# A nanobody against a probable nicotinate-nucleotide adenylyltransferase

An arginine on one of the target's helices offers a binder both a positive charge to pair with and a long stem to pack against. The target is a probable nicotinate-nucleotide adenylyltransferase from a Chloroflexota bacterium, and the binder is a nanobody.

Target sequence: MTSALVAAPDTAQAPERTTRGPRRIGILGGTFDPPHVGHLWLATMAADAIGLDRVLFMPAAQPPHKRRRGLTRPTDRLVMTRLAIAGDDLFELTAIEMERPGPSYSIDSVDELERTYGTDAQLFLLMAADSLSSIDTWREPDALLARIEWVVGPRPGSPLPDRSLLEDRFGANASRIHLLEGPSLDVSSSDIRRRVAAGHAIRYLVPRGVEEFIAQQGLYRRR

Starting nanobody: QVQLQESGGGLVQAGGSLRLSCAASGRTLSILLMGWFRQAPGKEREFVATVEGILDTTVYADFVKGRFTLSRDNAKNMVYLQMNSLKPEDTAVYYCGATRILFRRLRASNFDYWGQGTQVTVSS

Backbone model:
């Protein structure tokens, strides 16, 4: 059973939050090749911990930090991401990184999203601990932190840094980095791709609609 | 950027039909929803129908209840609204809208791009 049948929300009003200030929007970038339960859990844990109203999933067209042959077509990654978030009112989706010329950089996406949401929204960049450990390979990470707060979830094999290390690196802006506590899931897209290539099950590592799409399109199979 | 151009509006008698068209041009790959809103004088823009580009599914406002059919032609970046059994209450300016975000709620304020609008007038 796929959850793809609910493509757009109806026009009914959702309950409004009356006890908070501006809308709080998490941004989860990634290749999503495929999206998996680890991505969904990070988004959920962040929303619970810091009171996000929505989490916007933002698939990248060309990741600037990784070289990988056989990157799945952007349209397939969009479909998989759409399927992964289907049926959950917390999650939204954008393709803004997929039409931008050249490599996708987070600060460019923040500029675009600030224009879209306006001054009535506060944006938070969500990432796993391994992304934080490699943050100096990103374009202008200090400028990015000045523009958008970061929310960092735990990841097996990538310890979260001590607060003092963040203060040494980022100075006063270290207070804009939120370190989450909670369970971490040892699930990765590369392991899922390897399991499919080897003819192994991926049931429950991805939502059912994503699993079905992978099978239907023959993604990740050894050729 | 994205530009939207509506066509097909006009004057029609109650019970009649019109077909609205919306052409999208520019950087259209990032558009996730396209659709139609309408605005009568003194009222806010209200949702009529949308189609999601990723899964190709449509959503209709309750008040159209089978009278309108939304379709799209991806090769031409076109969205069409076939409006049948028109009523005087359908008189409004119809706007094509598009957004790069697949929002949970369909509000006019959530759409990034708008056309200029096309007038539909249904006489009794």
């Amino acid at each position: 059973m796929t959850s793809a049948l609910v493509a757009a929300p109806d026009t009914a009003q959702a309950p409004e939050r009356t006890t908070r200030g501006p809308r709080r929007i998490g941004i989860l970038g990634g290749t999503f090749d495929p999206p998996h339960v680890g991505h969904l859990w990070l988004a959920t844990m962040a929303a619970d911990a810091i009171g996000l109203d929505r989490v916007l999933f933002m698939p990248a067209a060309q990741p600037p930090h990784k070289r990988r042959r056989g990157l799945t077509r952007p349209t397939d990654r969009l479909v998989m991401t759409r399927l992964a978030i289907a049926g959950d009112d917390l999650f939204e989706l954008t393709a803004i990184e997929m039409e931008r010329p050249g490599p996708s950089y987070s600060i460019d996406s923040v500029d675009e999203l600030e224009r879209t949401y306006g001054t009535d929204a506060q944006l938070f960049l969500l990432m796993a601990a391994d992304s934080l450990s490699s943050i100096d390979t990103w374009r202008e990470p200090d400028a990015l932190l000045a523009r958008i707060e970061w929310v960092v979830g735990p990841r097996p094999g990538s310890p979260l840094p001590d607060r003092s290390l963040l203060e040494d690196r980022f100075g006063a802006n270290a207070s804009r980095i939120h370190l989450l506590e909670g369970p971490s899931l040892d699930v990765s897209s590369s392991d899922i791709r390897r399991r499919v290539a080897a003819g192994h099950a991926i049931r429950y590592l991805v939502p059912r609609g994503v699993e079905e799409f992978i099978a239907q399109q023959g993604l990740y199979r050894r050729r | 950027q994205v530009q939207l151009q509506e066509s097909g509006g006009g004057l029609v008698q109650a019970g009649g039909s019109l077909r609205l068209s919306c052409a999208a041009s520019g950087r259209t790959l990032s558009i996730l929803l396209m659709g139609w809103f309408r605005q009568a004088p003194g009222k806010e823009r209200e949702f009529v129908a949308t189609v999601e580009g990723i899964l190709d599914t449509t959503v209709y406002a309750d008040f159209v209840k089978g009278r309108f059919t939304l379709s799209r032609d991806n090769a031409k970046n076109m969205v069409y609204l076939q409006m049948n059994s028109l009523k005087p209450e359908d008189t409004a300016v119809y706007y094509c809208g598009a957004t790069r975000i697949l929002f949970r709620r369909l509000r006019a304020s959530n759409f990034d791009y708008w056309g200029q609008g096309t007038q539909v007038t249904v006489s009794s």

Each chain is numbered sequentially, without an antibody scheme. The arginine is target R82, which meets the binder's CDR2 and CDR3 loops, while CDR1 lies against target E99. All structures and effects here come from computation, with no experiment behind them.

Each step makes substitutions in the baseline, the best design so far, and only a predicted gain is carried forward.

## Around target R82 and the neighboring strand

Step 1. In CDR2, binder I54 touches target L78, V79 and R82, and binder L55 touches R82 and L83. CDR3's L102 rests on R82 and pairs backbones with target L93. What does I54→V + L55→G + L102→V do?

Result: The predicted loss is large. No reliable binding arrangement emerges, so contacts cannot explain it. Shrinking all three side chains may remove too much nonpolar surface around R82.

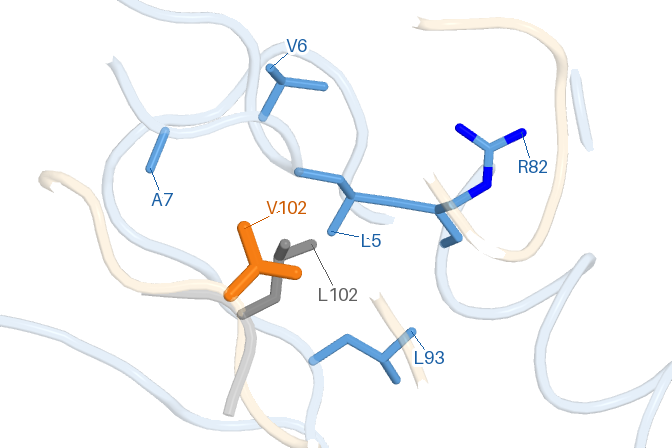
L102→V near target R82 and L93, with the old side chain gray, the new one orange and target residues blue. Each close-up shows one of several predicted models, with close polar atoms joined by dashes; a bond that most other predictions lack is treated as absent in the text.

Step 2. In CDR3, binder F103 grazes target E92 and Y117, and binder R105 grazes target D10 and A12. How does F103→H + R105→N fare?

Result: The pair is predicted to be beneficial and enters the baseline. H103 packs against and hydrogen-bonds to E92, while N105 stays peripheral and binder R100 loses its hydrogen bond to target T116. A polar ring plausibly suits the glutamate better, though neither substitution is tested alone.

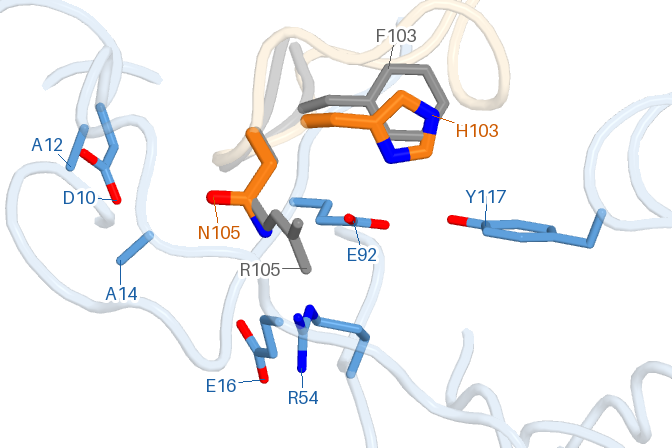
F103→H and R105→N with target D10, E16, R54, E92 and Y117.

## The acidic patch and the start of CDR3

Step 3. Binder L29 in CDR1 touches target E99. Binder R100 in CDR3 lies on target I96, forms a salt bridge with E112 and bonds to T94 through backbone. What follows from L29→F + R100→A?

Result: A large loss is predicted. The binder shifts, F29 meets target P74, T75 and M98, and A100 has only a backbone bond to target A95. Binder R27 also loses its salt bridge to E99, so poorer charge pairing may contribute.

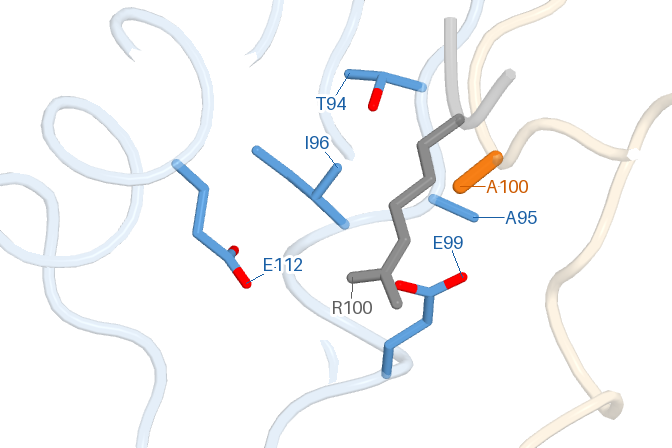
R100→A with target T94, A95, I96, E99 and E112.

Step 4. Binder T28 makes a backbone hydrogen bond with target E99, binder I101 touches target L56 and T116, and binder L102 touches target R82 and L93. What is the effect of T28→G + I101→M + L102→F?

Result: The combination is predicted to be strongly deleterious, and the binder finds no dependable placement. The new CDR3 side chains may fit poorly, or glycine may loosen CDR1, but there are no contacts to judge by.

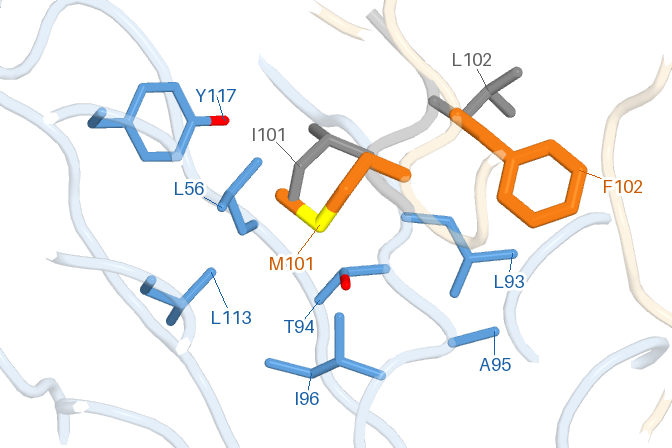
I101→M and L102→F with target L56, L93 and Y117.

Step 5. In CDR1, binder R27 pairs with target E99 and E112 but sits near positively charged target R100. Binder L29 and S30 both touch E99. How does R27→Y + L29→R + S30→Y compare?

Result: The set is predicted to be roughly neutral, and the baseline stands. In a shifted arrangement, Y27 lies on E99, R29 has no lasting partner, and Y30 covers target L78, A95, M98 and E99. Aromatic packing may offset the lost salt bridges.

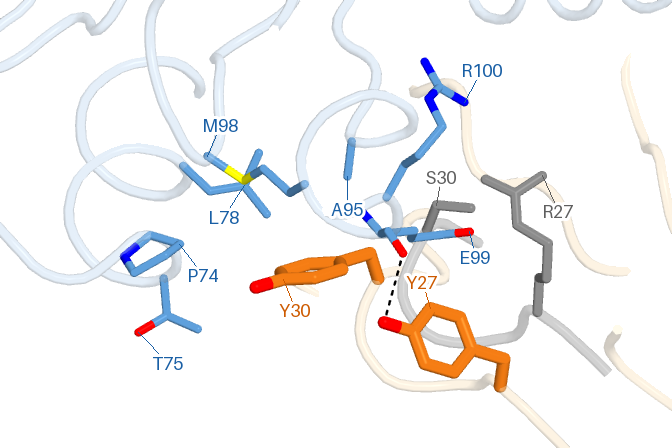
R27→Y and S30→Y with target L78, A95, M98 and E99.

Step 6. Binder R100 still contacts target T94, I96 and E112, while binder D112 only brushes target T116. What comes of R100→S + D112→G?

Result: This is a predicted loss. S100 makes backbone bonds with target T94 and A95 but reaches neither I96 nor E112, and G112 has no steady partner. CDR1 also loses contacts with target E99. Serine is probably too short, and lacks the charge, to serve this patch.

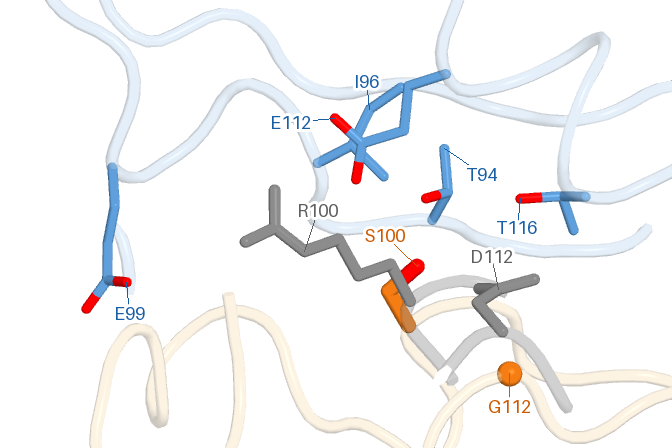
R100→S and D112→G with target T94, I96, E112 and T116.

## Along CDR3 and across to CDR2

Step 7. Binder R100 forms a salt bridge with target E112, and binder R104 forms one with target D89. Where does R100→K + R104→S lead?

Result: A gain is predicted, and both substitutions are kept. The binder shifts, and K100 retains T94 and I96 while pairing with target E99, which binder R27 releases. S104 hydrogen-bonds to target R54, E92 and the backbone of D89. A small hydroxyl may suit this mix of charges better than arginine, although lysine could share the credit.

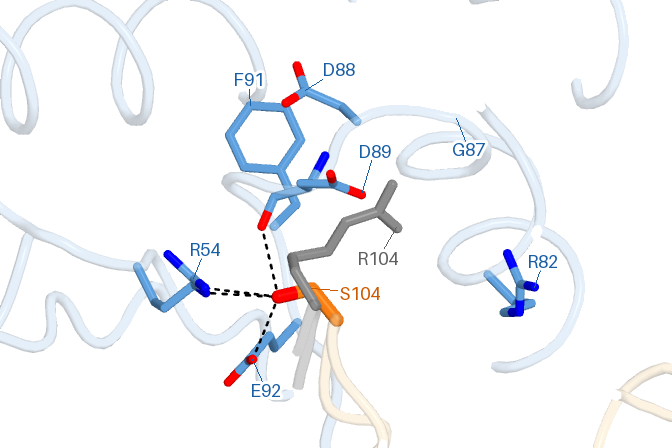
R104→S with target R54, D89 and E92.

Step 8. Binder I54 touches target L78, V79, R82 and L93, binder K100 pairs with target E99, and binder I101 rests on target Y117. What happens with I54→Q + K100→R + I101→Q?

Result: The trio is predicted to be strongly deleterious. As the binder moves, Q54 loses L78 and L93. Yet binder R100 pairs with target E99 and E112, and Q101 hydrogen-bonds to target E92 and Y117. These bonds may not repay the cost of putting amides against nonpolar surfaces.

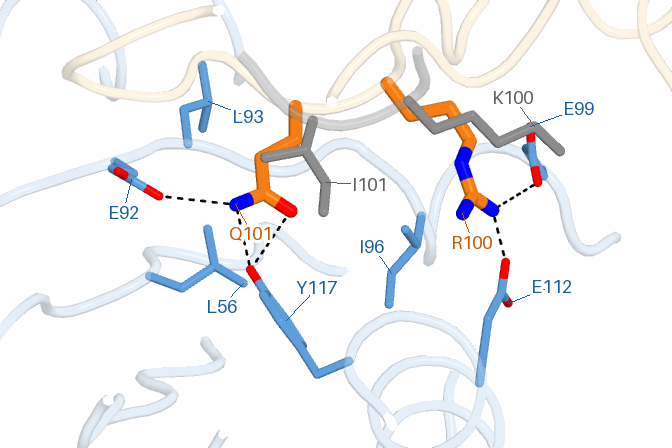
K100→R and I101→Q with target L56, E92, E99, E112 and Y117.

Step 9. Binder I101 contacts target Y117, and binder S104 bonds to target R54, D89 and E92. What does I101→G + S104→G bring?

Result: It brings a large predicted loss. G101 only skims target E92 and L93, G104 holds nothing steadily, and in the shifted complex binder K100 leaves target T94 and I96. The glycines remove side-chain contacts and probably make CDR3 too flexible.

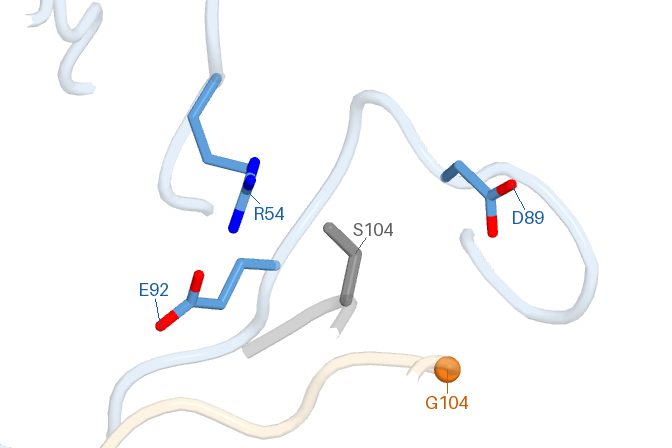
S104→G with target R54, D89 and E92.

Step 10. Binder I54 lies on target L78, V79, R82 and L93, while binder N105 and R107 touch target A12 and Q13, respectively. How does I54→V + N105→E + R107→I perform?

Result: These substitutions are predicted to be beneficial and join the baseline. V54 keeps all but L93, I107 has no stable contact, and E105 forms a salt bridge with target R54. Binder S104 gives up its side-chain bonds to target R54 and E92, but binder R27 regains target E99 and K100 adds target E112. Better charge pairing is a plausible cause. Valine at binder position 54 also appears in step 1, so that loss probably owes more to its companions.

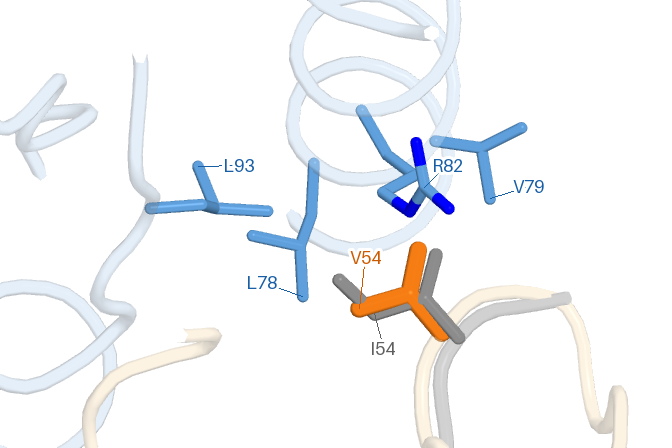
I54→V with target L78, V79, R82 and L93.

## The helical face and the rim

Step 11. Binder R27 forms a salt bridge with target E99, and binder L55 rests against target R82 and L83. What is the outcome of R27→K + L55→S?

Result: The pair is predicted to be deleterious. K27 only grazes E99, S55 has no lasting contact, and binder L29 and E52 stop packing against E99 and R82, respectively. Both replacements are shorter and may fall short of their partners.

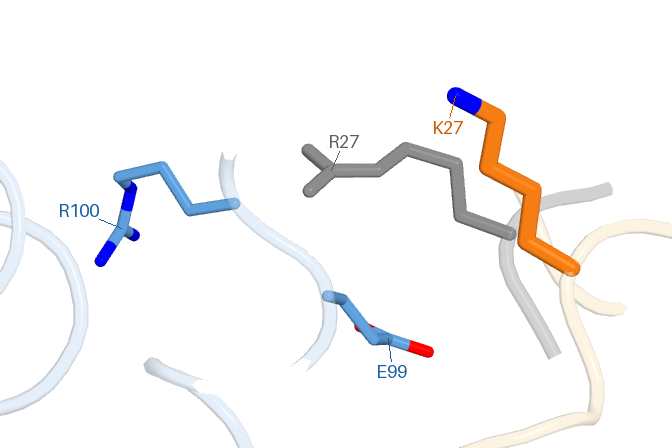
R27→K with target E99 and R100.

Step 12. Binder S30 touches target A95 and hydrogen-bonds to E99, binder V54 touches target L78, V79 and R82, and binder L102 lies between R82 and L93. What does S30→G + V54→I + L102→Y change?

Result: A large predicted loss follows. G30 disengages, I54 adds L93, and Y102 keeps L93 but leaves R82. Binder L32 loses target L93 and T94. Earlier baselines accommodate I54, so the missing hydroxyl or the bulky ring is the likelier cause.

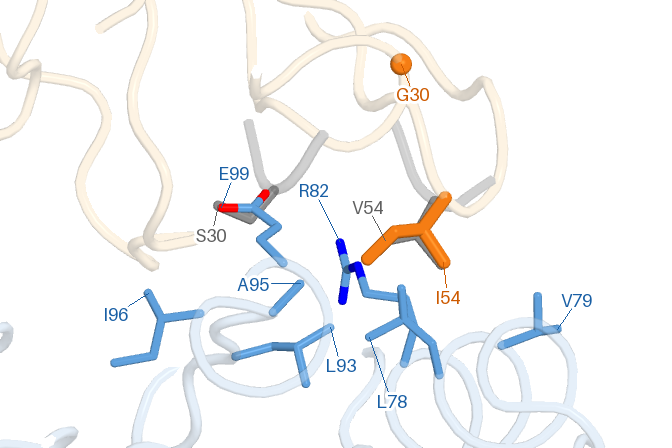
S30→G and V54→I with target L78, V79, L93, A95 and E99.

Step 13. Binder L102 packs against target R82 and L93, whereas binder N110 hardly reaches target R23. How does L102→R + N110→M turn out?

Result: It is predicted to be strongly deleterious. R102 keeps the backbone bond to L93 but no longer packs against it, and places a positive charge beside R82. M110 remains marginal, so repulsion and lost packing at position 102 are the likely explanation.

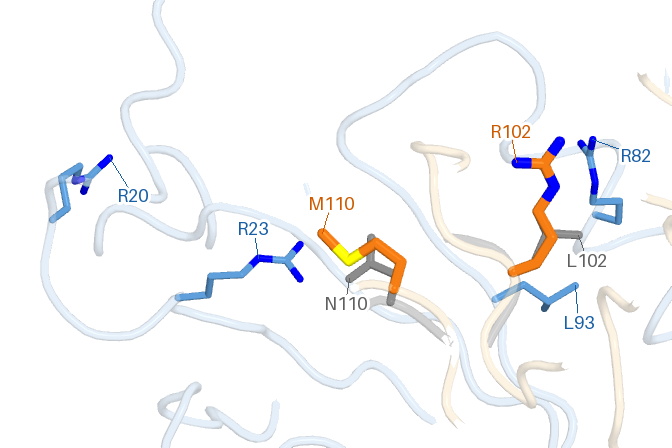
L102→R and N110→M with target R23, R82 and L93.

Step 14. Late in CDR3, binder I107 has no steady partner, and binder S109 and N110 brush target R20 and R23, respectively. What results from I107→L + S109→N + N110→I?

Result: A loss is predicted. L107 and I110 hold no lasting contacts, N109 skims target T18 and T19, and binder S104 regains its bond to target R54 as the binder shifts. The contacts do not explain the loss.

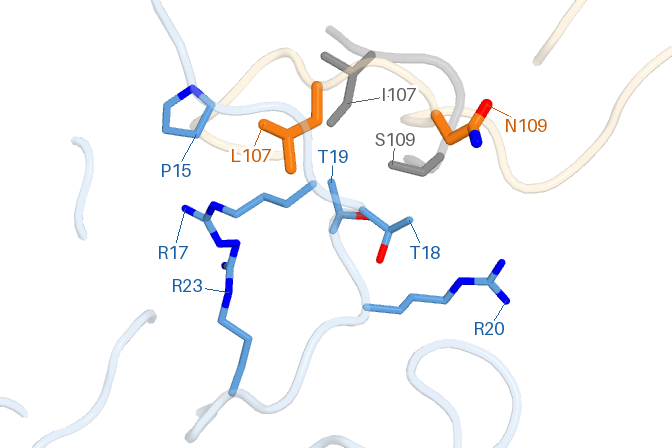
I107→L and S109→N with target T18, T19, R20 and R23.

Step 15. Binder V54 touches target L78, V79 and R82, binder K100 pairs with target E99 and E112, and binder L102 touches target R82 and L93. What is predicted for V54→R + K100→L + L102→V?

Result: The predicted loss is large. The binder shifts, and its R54 touches only L78, perhaps repelled by R82. L100 packs on target I96 but cannot form salt bridges, V102 no longer packs on L93, and binder E105 loses target R54. Any of these could contribute.

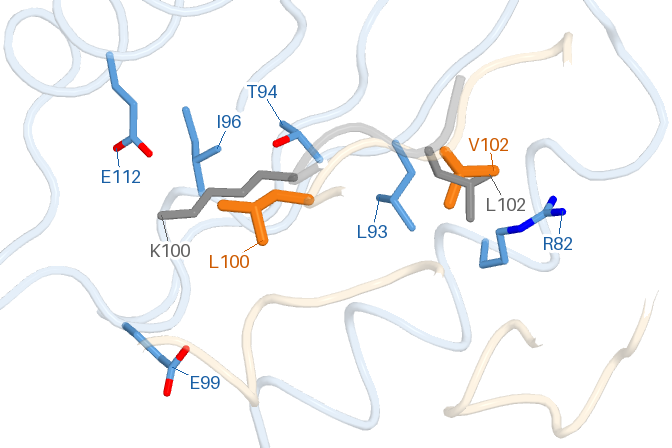
K100→L and L102→V with target R82, L93, I96, E99 and E112.

## What this target wants

The best design is the baseline from step 10, carrying I54→V + R100→K + F103→H + R104→S + R105→E + R107→I. It is a large predicted gain over the start, with a confidently modelled interface.

Final nanobody: QVQLQESGGGLVQAGGSLRLSCAASGRTLSILLMGWFRQAPGKEREFVATVEGVLDTTVYADFVKGRFTLSRDNAKNMVYLQMNSLKPEDTAVYYCGATKILHSELIASNFDYWGQGTQVTVSS

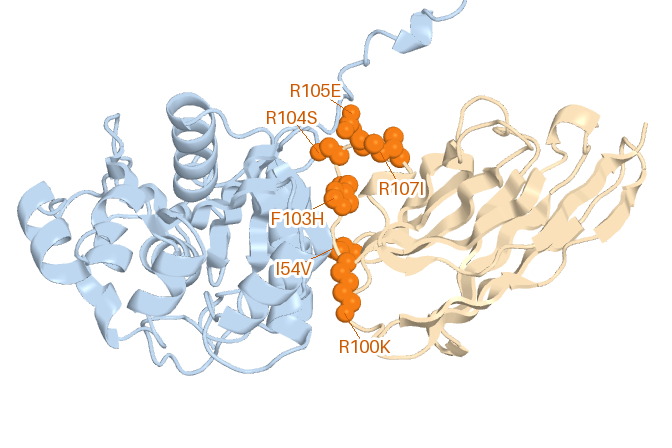
The final complex, with the target pale blue, the binder pale orange and side chains that differ from the start as orange spheres.

Because substitutions come in groups, each positional preference is an inference. Around target R82, the predictions favor aliphatic packing: valine or isoleucine at binder 54 and leucine at 55 and 102, with binder E52 supplying the countercharge. Binder L102 also pairs backbones with target L93, and every set that replaces it is a large predicted loss. Binder I101 covers target L56 and Y117.

At target E99 and E112, the predictions favor a long, positive side chain at binder 100, supported by CDR1's R27 and S30, although a tyrosine-bearing CDR1 does about as well. Near target R54, D89 and E92, they favor polar residues: histidine at binder 103, serine at 104 and glutamate at 105.

The predictions disfavor a positive binder charge beside target R82, an uncharged residue at binder 100, and glycine or polar replacements for the aliphatic residues at binder 54, 55 and 101.